# Designing a minibinder for a phosphopantetheine-binding protein

A binder for this site on a phosphopantetheine-binding protein faced two chemical tasks. It had to cover a greasy patch of phenylalanine, methionine and leucine side chains, and it had to accommodate the polar backbone of a neighbouring glycine-rich loop.

Target sequence: MTADRVRAIWCREFQRDDISVDDDFFALGGQSLVMVRIQGAYIEELGVEVPMDQMFLNPTVASISAYIESQAATTAP

Starting binder, 89 residues: SRMEFEKFLKKLRKAARKQDEAAVKDVLNEILAFGEKNAKSPKALDYIKVALNFFFMQVVAIKDMPKKKREAQQDLALKNFAEEVGSLL

The predicted pose of the binder on its target:
């Protein structure tokens, strides 16, 4: 669910269709401008502002999706 | 020149390996000065500045990773930085 949405964002911003949940942003050749666009997409599409240090610490689709899910759980009324 | 840029990249790698944040910042400032003279355009210089800050933020964020993982991430960061900035010179 979250991972599928994150993977779709990465596929769009990297312009590829072969990204898996275990792929690492930096190993895919991720550059500063791509990360800024992905961060913006998390805000616009998932409603979550993900700090950039967390993107560095959680560099795979799977790991950043788990972080995003943890933030949604902590903000529930 | 390309040869000068590669010398800065070697210095940057050594500084990152030492976890010497001041040395990393000093080398990034040398690259900024190099970019001020050699960037393809004023817009390219703006993007170089973004890449410089991005690299520093990554070095700081990963400083407490286990050594093997940290060094692998530093190498990826340097490779991606070199490609991005090199394309703007």
């Amino acid at each position: 669910m979250t991972a599928d949405r994150v993977r779709a964002i990465w596929c769009r911003e990297f312009q590829r269709d072969d990204i898996s949940v275990d792929d690492d942003f930096f190993a895919l050749g991720g550059q500063s401008l791509v990360m800024v666009r992905i961060q913006g997409a998390y805000i616009e599409e998932l409603g979550v502002e993900v700090p950039m240090d967390q993107m560095f610490l959680n560099p795979t689709v799977a790991s950043i999706s788990a972080y995003i899910e943890s933030q949604a759980a902590t903000t529930a009324p | 020149s390309r040869m000068e840029f590669e010398k800065f990249l070697k210095k940057l790698r050594k500084a990152a390996r030492k976890q010497d944040e001041a040395a990393v910042k000093d080398v990034l400032n040398e690259i900024l000065a190099f970019g001020e003279k050699n960037a393809k355009s004023p817009k390219a210089l703006d993007y170089i500045k973004v890449a410089l800050n991005f690299f520093f933020m990554q070095v700081v964020a990963i400083k407490d990773m286990p050594k093997k993982k940290r060094e692998a991430q530093q190498d990826l960061a340097l490779k991606n930085f070199a490609e991005e900035v090199g394309s703007l010179l």

The binder's helix 3 lay across the greasy patch, formed by target F26, L33, M35, M52 and F56. Helix 4 ran past target D24 to S32, making hydrogen bonds along the way. All structures and binding effects described here were computed, not measured. Each mutant was made from the best design so far and compared with it.

## E83D

The E83D mutant was predicted to bind about as well as the starting design. Binder E83, on helix 4, only grazed target Q31, as did the shorter aspartate. Keeping the charge at this peripheral position apparently changed little, and the substitution was not retained.

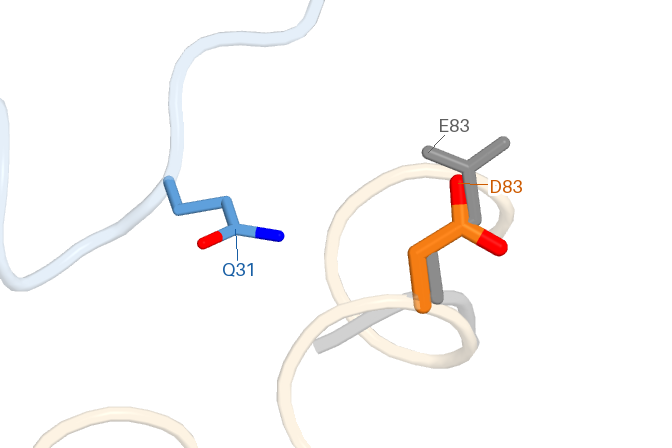
E83D beside target Q31, with the old side chain in gray, the new one in orange and the target in blue. The close-ups each come from a single predicted structure, whose polar contacts are dashed; the text goes by what most predictions agree on, which may be fewer bonds.

## I62T

With I62T, the binder was expected to grip the target more loosely. Binder I62, on helix 3, had no persistent target contact, yet the mutant could not be placed reliably. Contacts did not explain this, although a smaller, more polar residue may have supported the binder's own fold less well.

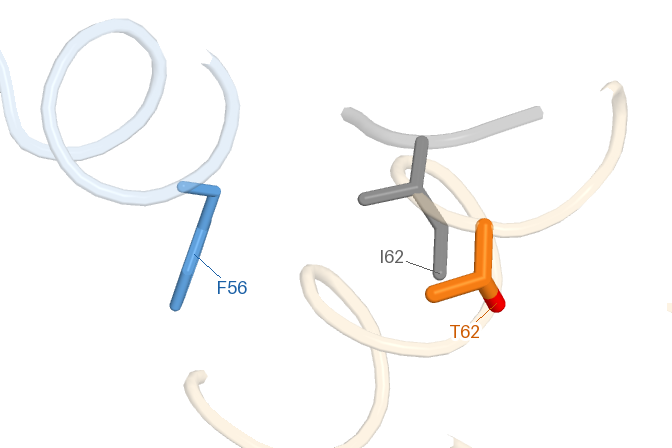
I62T near target F56.

## L76E

In the L76E mutant, the modelled interaction was weakened. Binder L76, on helix 4, had rested against target F26 and A27, and with glutamate no dependable binding arrangement emerged. A carboxylate was probably unwelcome on this nonpolar surface, close to the target's acidic D24.

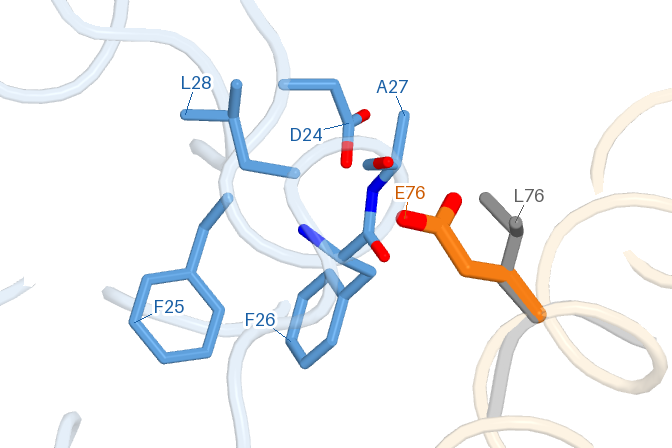
L76E overlaid on the earlier design's pose, with target D24, F26 and A27.

## L76V

Predicted affinity decreased with L76V. The shorter valine still touched target F26 but no longer reached A27. Elsewhere, binder E84 gained packing against target S32, while binder A61 and M65 lost their contacts with target D53 and L57. These distant changes suggested a shift in how the binder sat.

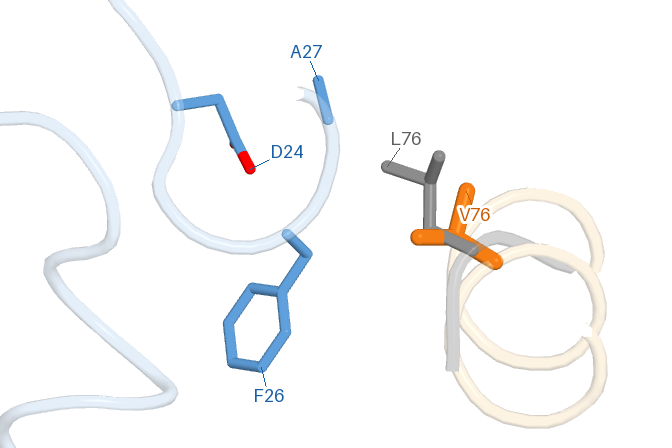
L76V with target D24, F26 and A27.

## N80H

The N80H mutant was computed to be a far weaker binder. Binder N80, on helix 4, had hydrogen-bonded to the backbone of target F26 and G30 while lying against G29. Histidine left the placement uncertain. Although its ring can form hydrogen bonds, it probably could not reproduce the geometry of the compact amide.

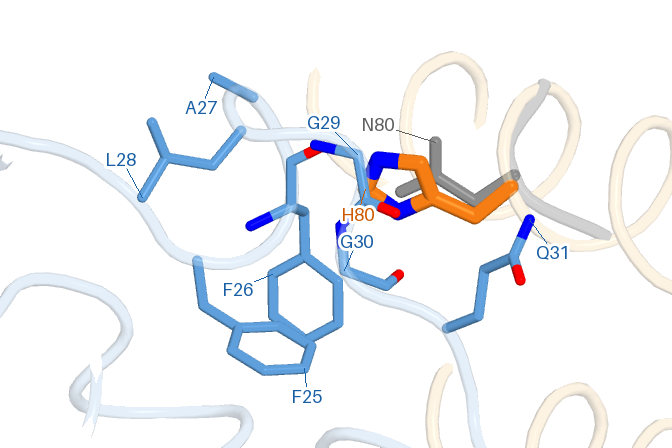
N80H overlaid on the earlier design's pose, with target F26, G29 and G30.

## N80F

Once N80F was made, the predicted grip loosened. Phenylalanine had no polar group to replace the binder asparagine's bonds to the target backbone, and no convincing complex resulted. A hydrophobic ring seemed a poor partner for this loop.

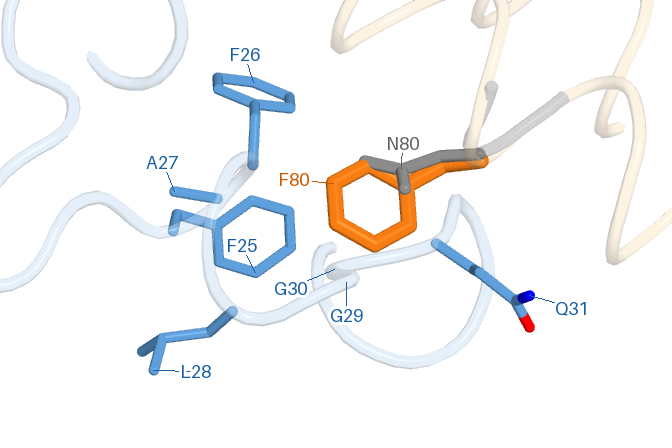
N80F overlaid on the earlier design's pose, with target F26, G29 and G30.

## N80Y

N80Y greatly weakened the modelled interaction, and the binder's position was again doubtful. Tyrosine offered a hydroxyl, but at the far end of a long ring, presumably beyond the target backbone groups that asparagine had reached.

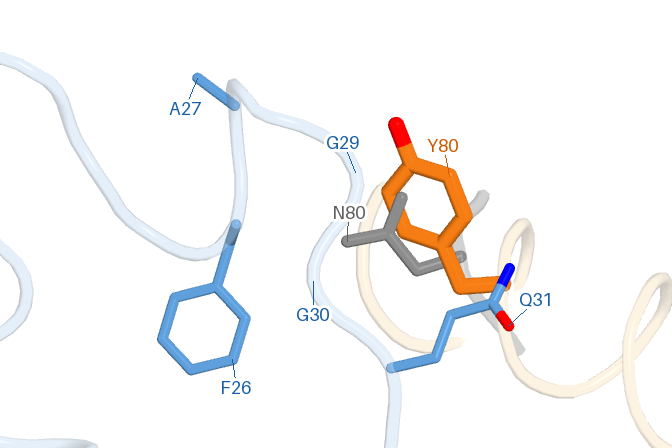
N80Y with target F26, G29 and G30.

## L76W

The L76W mutant's computed affinity fell sharply. Leucine's packing against target F26 and A27 gave way to an unreliable placement. Tryptophan is largely hydrophobic, but its broad double ring may have been hard to accommodate here.

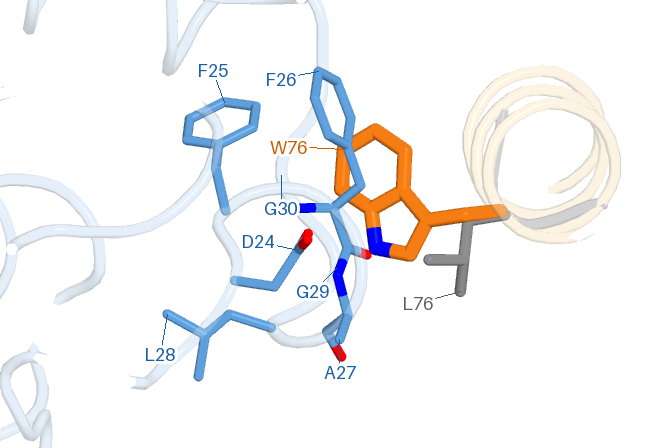
L76W overlaid on the earlier design's pose, with target F26, A27 and their neighbours.

## Q58F

The Q58F mutant was predicted to be a far stronger binder. Binder Q58, on helix 3, had lain against target F26 and F56, and phenylalanine kept the same partners. The gain probably came from replacing a polar amide, costly to bury, with a ring suited to aromatic neighbours.

Helix 4 also gained packing, with binder A77 against target F26, binder N80 against target G30, and binder E84 against target S32. This mutant became the best design so far.

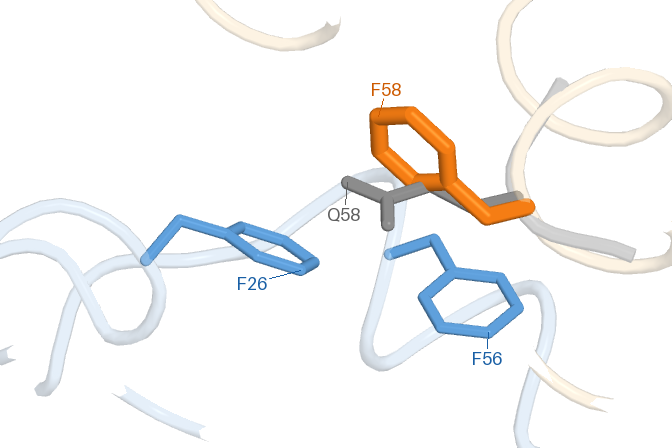
Q58F with target F26 and F56.

## N80Y

With N80Y added to the Q58F design, the binder was expected to hold the target much more loosely. Binder N80 had packed against target G29 and G30 and bonded to the F26 and G30 backbone, whereas tyrosine again gave no trustworthy arrangement. The improvement on helix 3 apparently could not compensate.

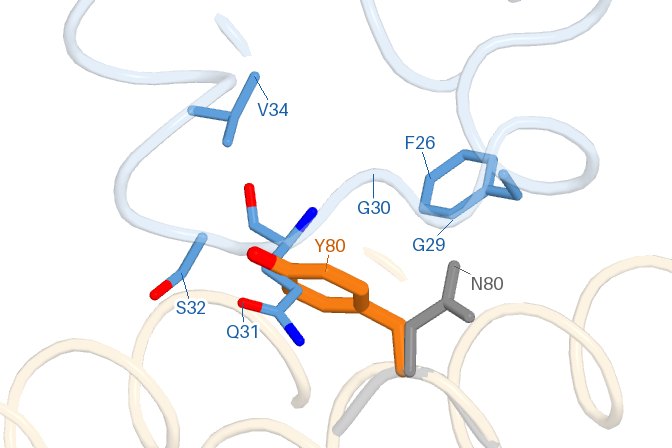
N80Y overlaid on the earlier design's pose, with target F26, G29, G30 and Q31.

## F58A

In the F58A mutant, the computed interaction was weakened. Alanine still touched target F56 but no longer reached F26, and binder Q73 lost its hydrogen bond to target D24. Nonpolar character alone therefore seemed insufficient, since the side chain also needed the size to span both target rings.

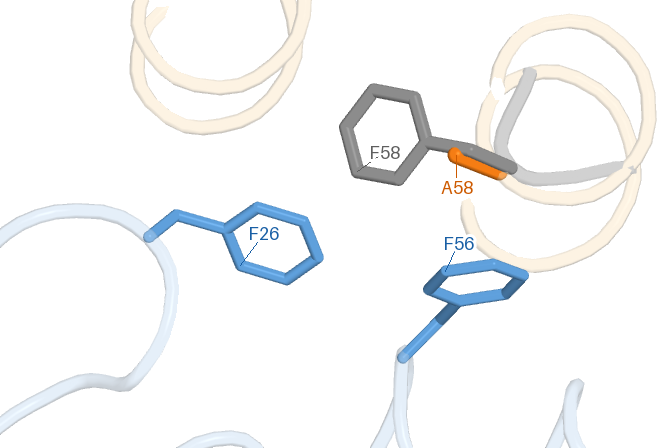
F58A with target F26 and F56.

## A61L

Predicted affinity dropped steeply with A61L. Binder A61, on helix 3, had touched target D53 and F56, and leucine did likewise. However, binder M65, Q73 and A77 lost their respective contacts with target L57, D24 and F26. The larger residue probably acted as a wedge, prising the surfaces apart.

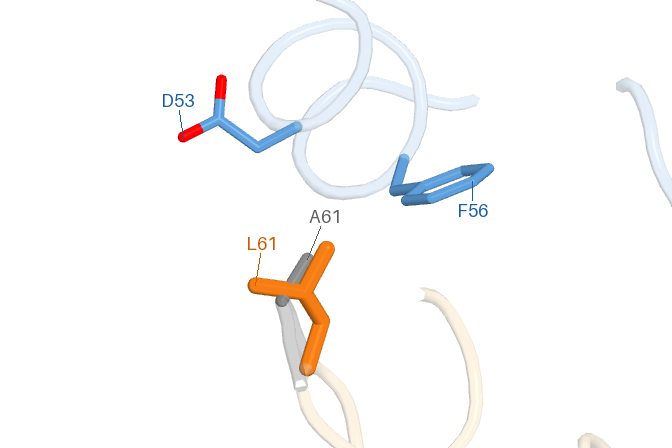
A61L with target D53 and F56.

## E84D

The E84D mutant was modelled as a much weaker binder. Binder E84, on helix 4, had packed against target Q31 and S32, hydrogen-bonding to the S32 side chain and the backbone of S32 and L33. Aspartate gave no reliable placement. It kept the charge but, being one methylene shorter, probably could not reach these partners.

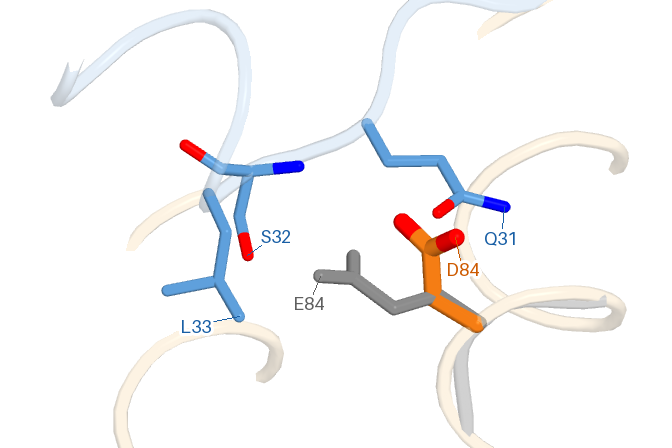
E84D overlaid on the earlier design's pose, with target Q31, S32 and L33.

## L76P

With L76P, the expected grip was about as tight as before, and the substitution was not retained. Proline touched target F26 but not A27. Valine had done the same and fared worse, although before Q58F was present, so losing A27 did not by itself explain the outcomes. The tolerance was surprising, because proline usually disrupts helices.

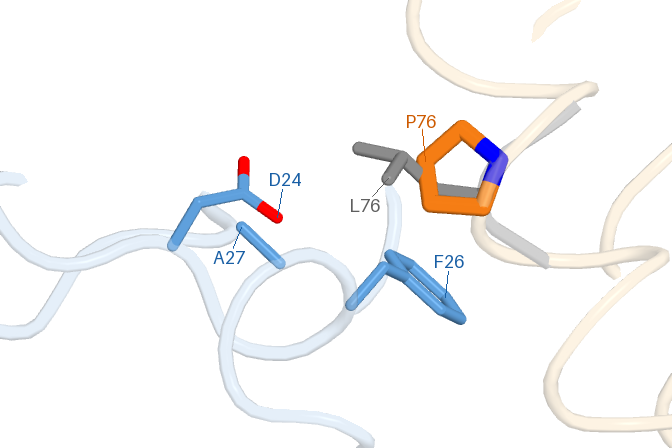
L76P with target D24, F26 and A27.

## E84Q

In the E84Q mutant, the predicted interaction was severely weakened, and the docking became uncertain. Glutamine matched the binder glutamate's length but lacked its charge. Target S32 and L33 lay at the start of a helix, where exposed backbone NH groups favor an anion. Together with E84D, this implied that both reach and charge mattered.

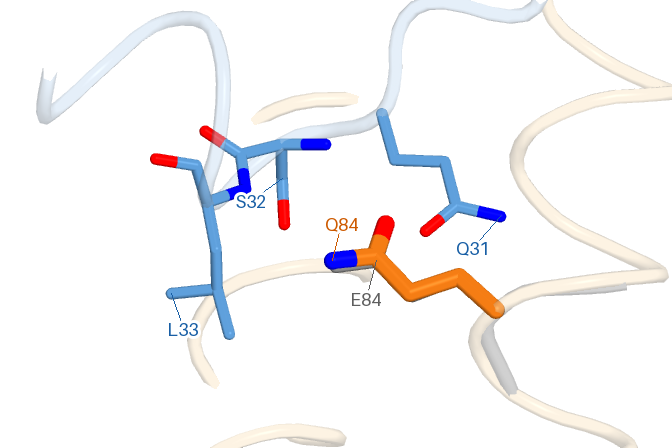
E84Q overlaid on the earlier design's pose, with target Q31, S32 and L33.

## E36K

The E36K mutant's computed affinity increased. Neither glutamate nor lysine at this position on binder helix 2 made a lasting target contact, so contacts offered no explanation. The charge reversal may have improved long-range attraction to the acidic target. Q58F/E36K became the best design so far.

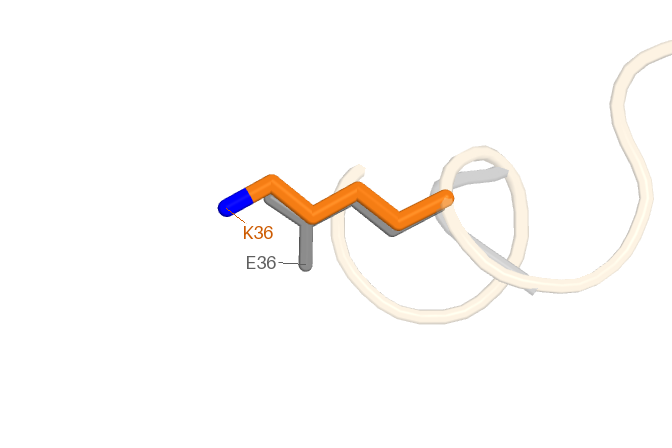
E36K, with no target residue close enough to be drawn.

## F54E

The F54E mutant was predicted to be a far weaker binder. Binder F54, on helix 3, had nestled among target F26, S32, M35, M52 and F56, and glutamate produced no credible complex. Removing the ring and placing a charge in this largely hydrophobic pocket probably both contributed.

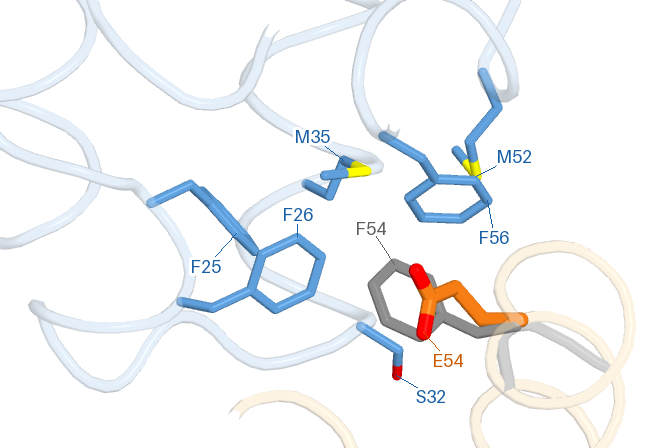
F54E overlaid on the earlier design's pose, with target F26, S32, M35, M52 and F56.

## L76Y

After L76Y, the modelled grip was essentially unchanged, and leucine was kept. Tyrosine lay against target F26 and A27, just as leucine had. This binder position could thus accept a ring, although tryptophan had been tested before Q58F and was not directly comparable.

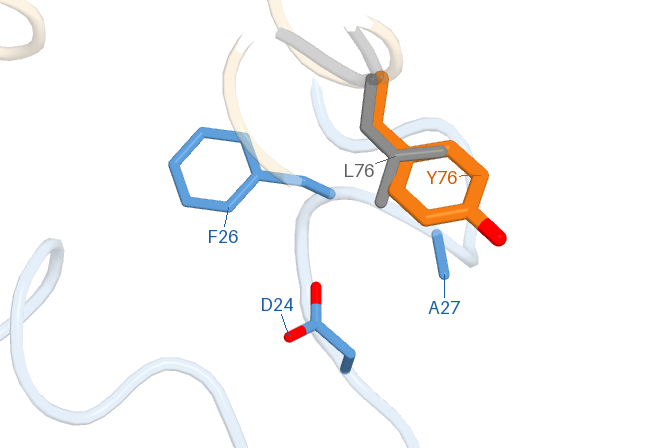
L76Y with target D24, F26 and A27.

## The Q58F/E36K design

The best design overall carried Q58F/E36K. Its interface was modelled with confidence, and it was predicted to bind far better than the starting design.

Final sequence: SRMEFEKFLKKLRKAARKQDEAAVKDVLNEILAFGKKNAKSPKALDYIKVALNFFFMFVVAIKDMPKKKREAQQDLALKNFAEEVGSLL

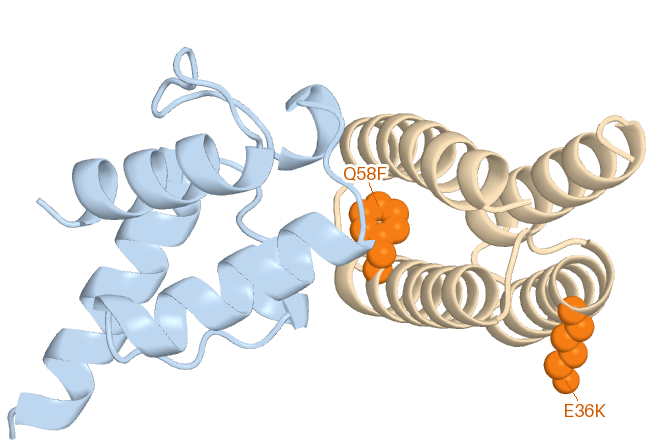
The final complex, with the target in pale blue, the binder in pale orange and the Q58F/E36K side chains as orange spheres.

## What the target wants from a binder

The predictions favored aromatic packing on helix 3, with binder F54 in the hydrophobic pocket and binder F58 spanning target F26 and F56. Beside them, binder position 61 was better with a small alanine than with leucine. Binder Y47, V50, M57 and M65 extended the packing but were not varied.

Along the target's loop and the following helix end, the predictions favored precise polar groups: the compact amide of binder N80 and the full-length carboxylate of binder E84. Binder position 76 was more forgiving, with tyrosine and proline matching leucine once F58 was present. Outside the contact surface, lysine was preferred at binder position 36 and isoleucine at 62.

The binder changes to avoid were an acid at 54 or 76, valine or tryptophan at 76, a small or polar residue at 58, added bulk at 61, a ring at 80, and a shortened or neutral side chain at 84.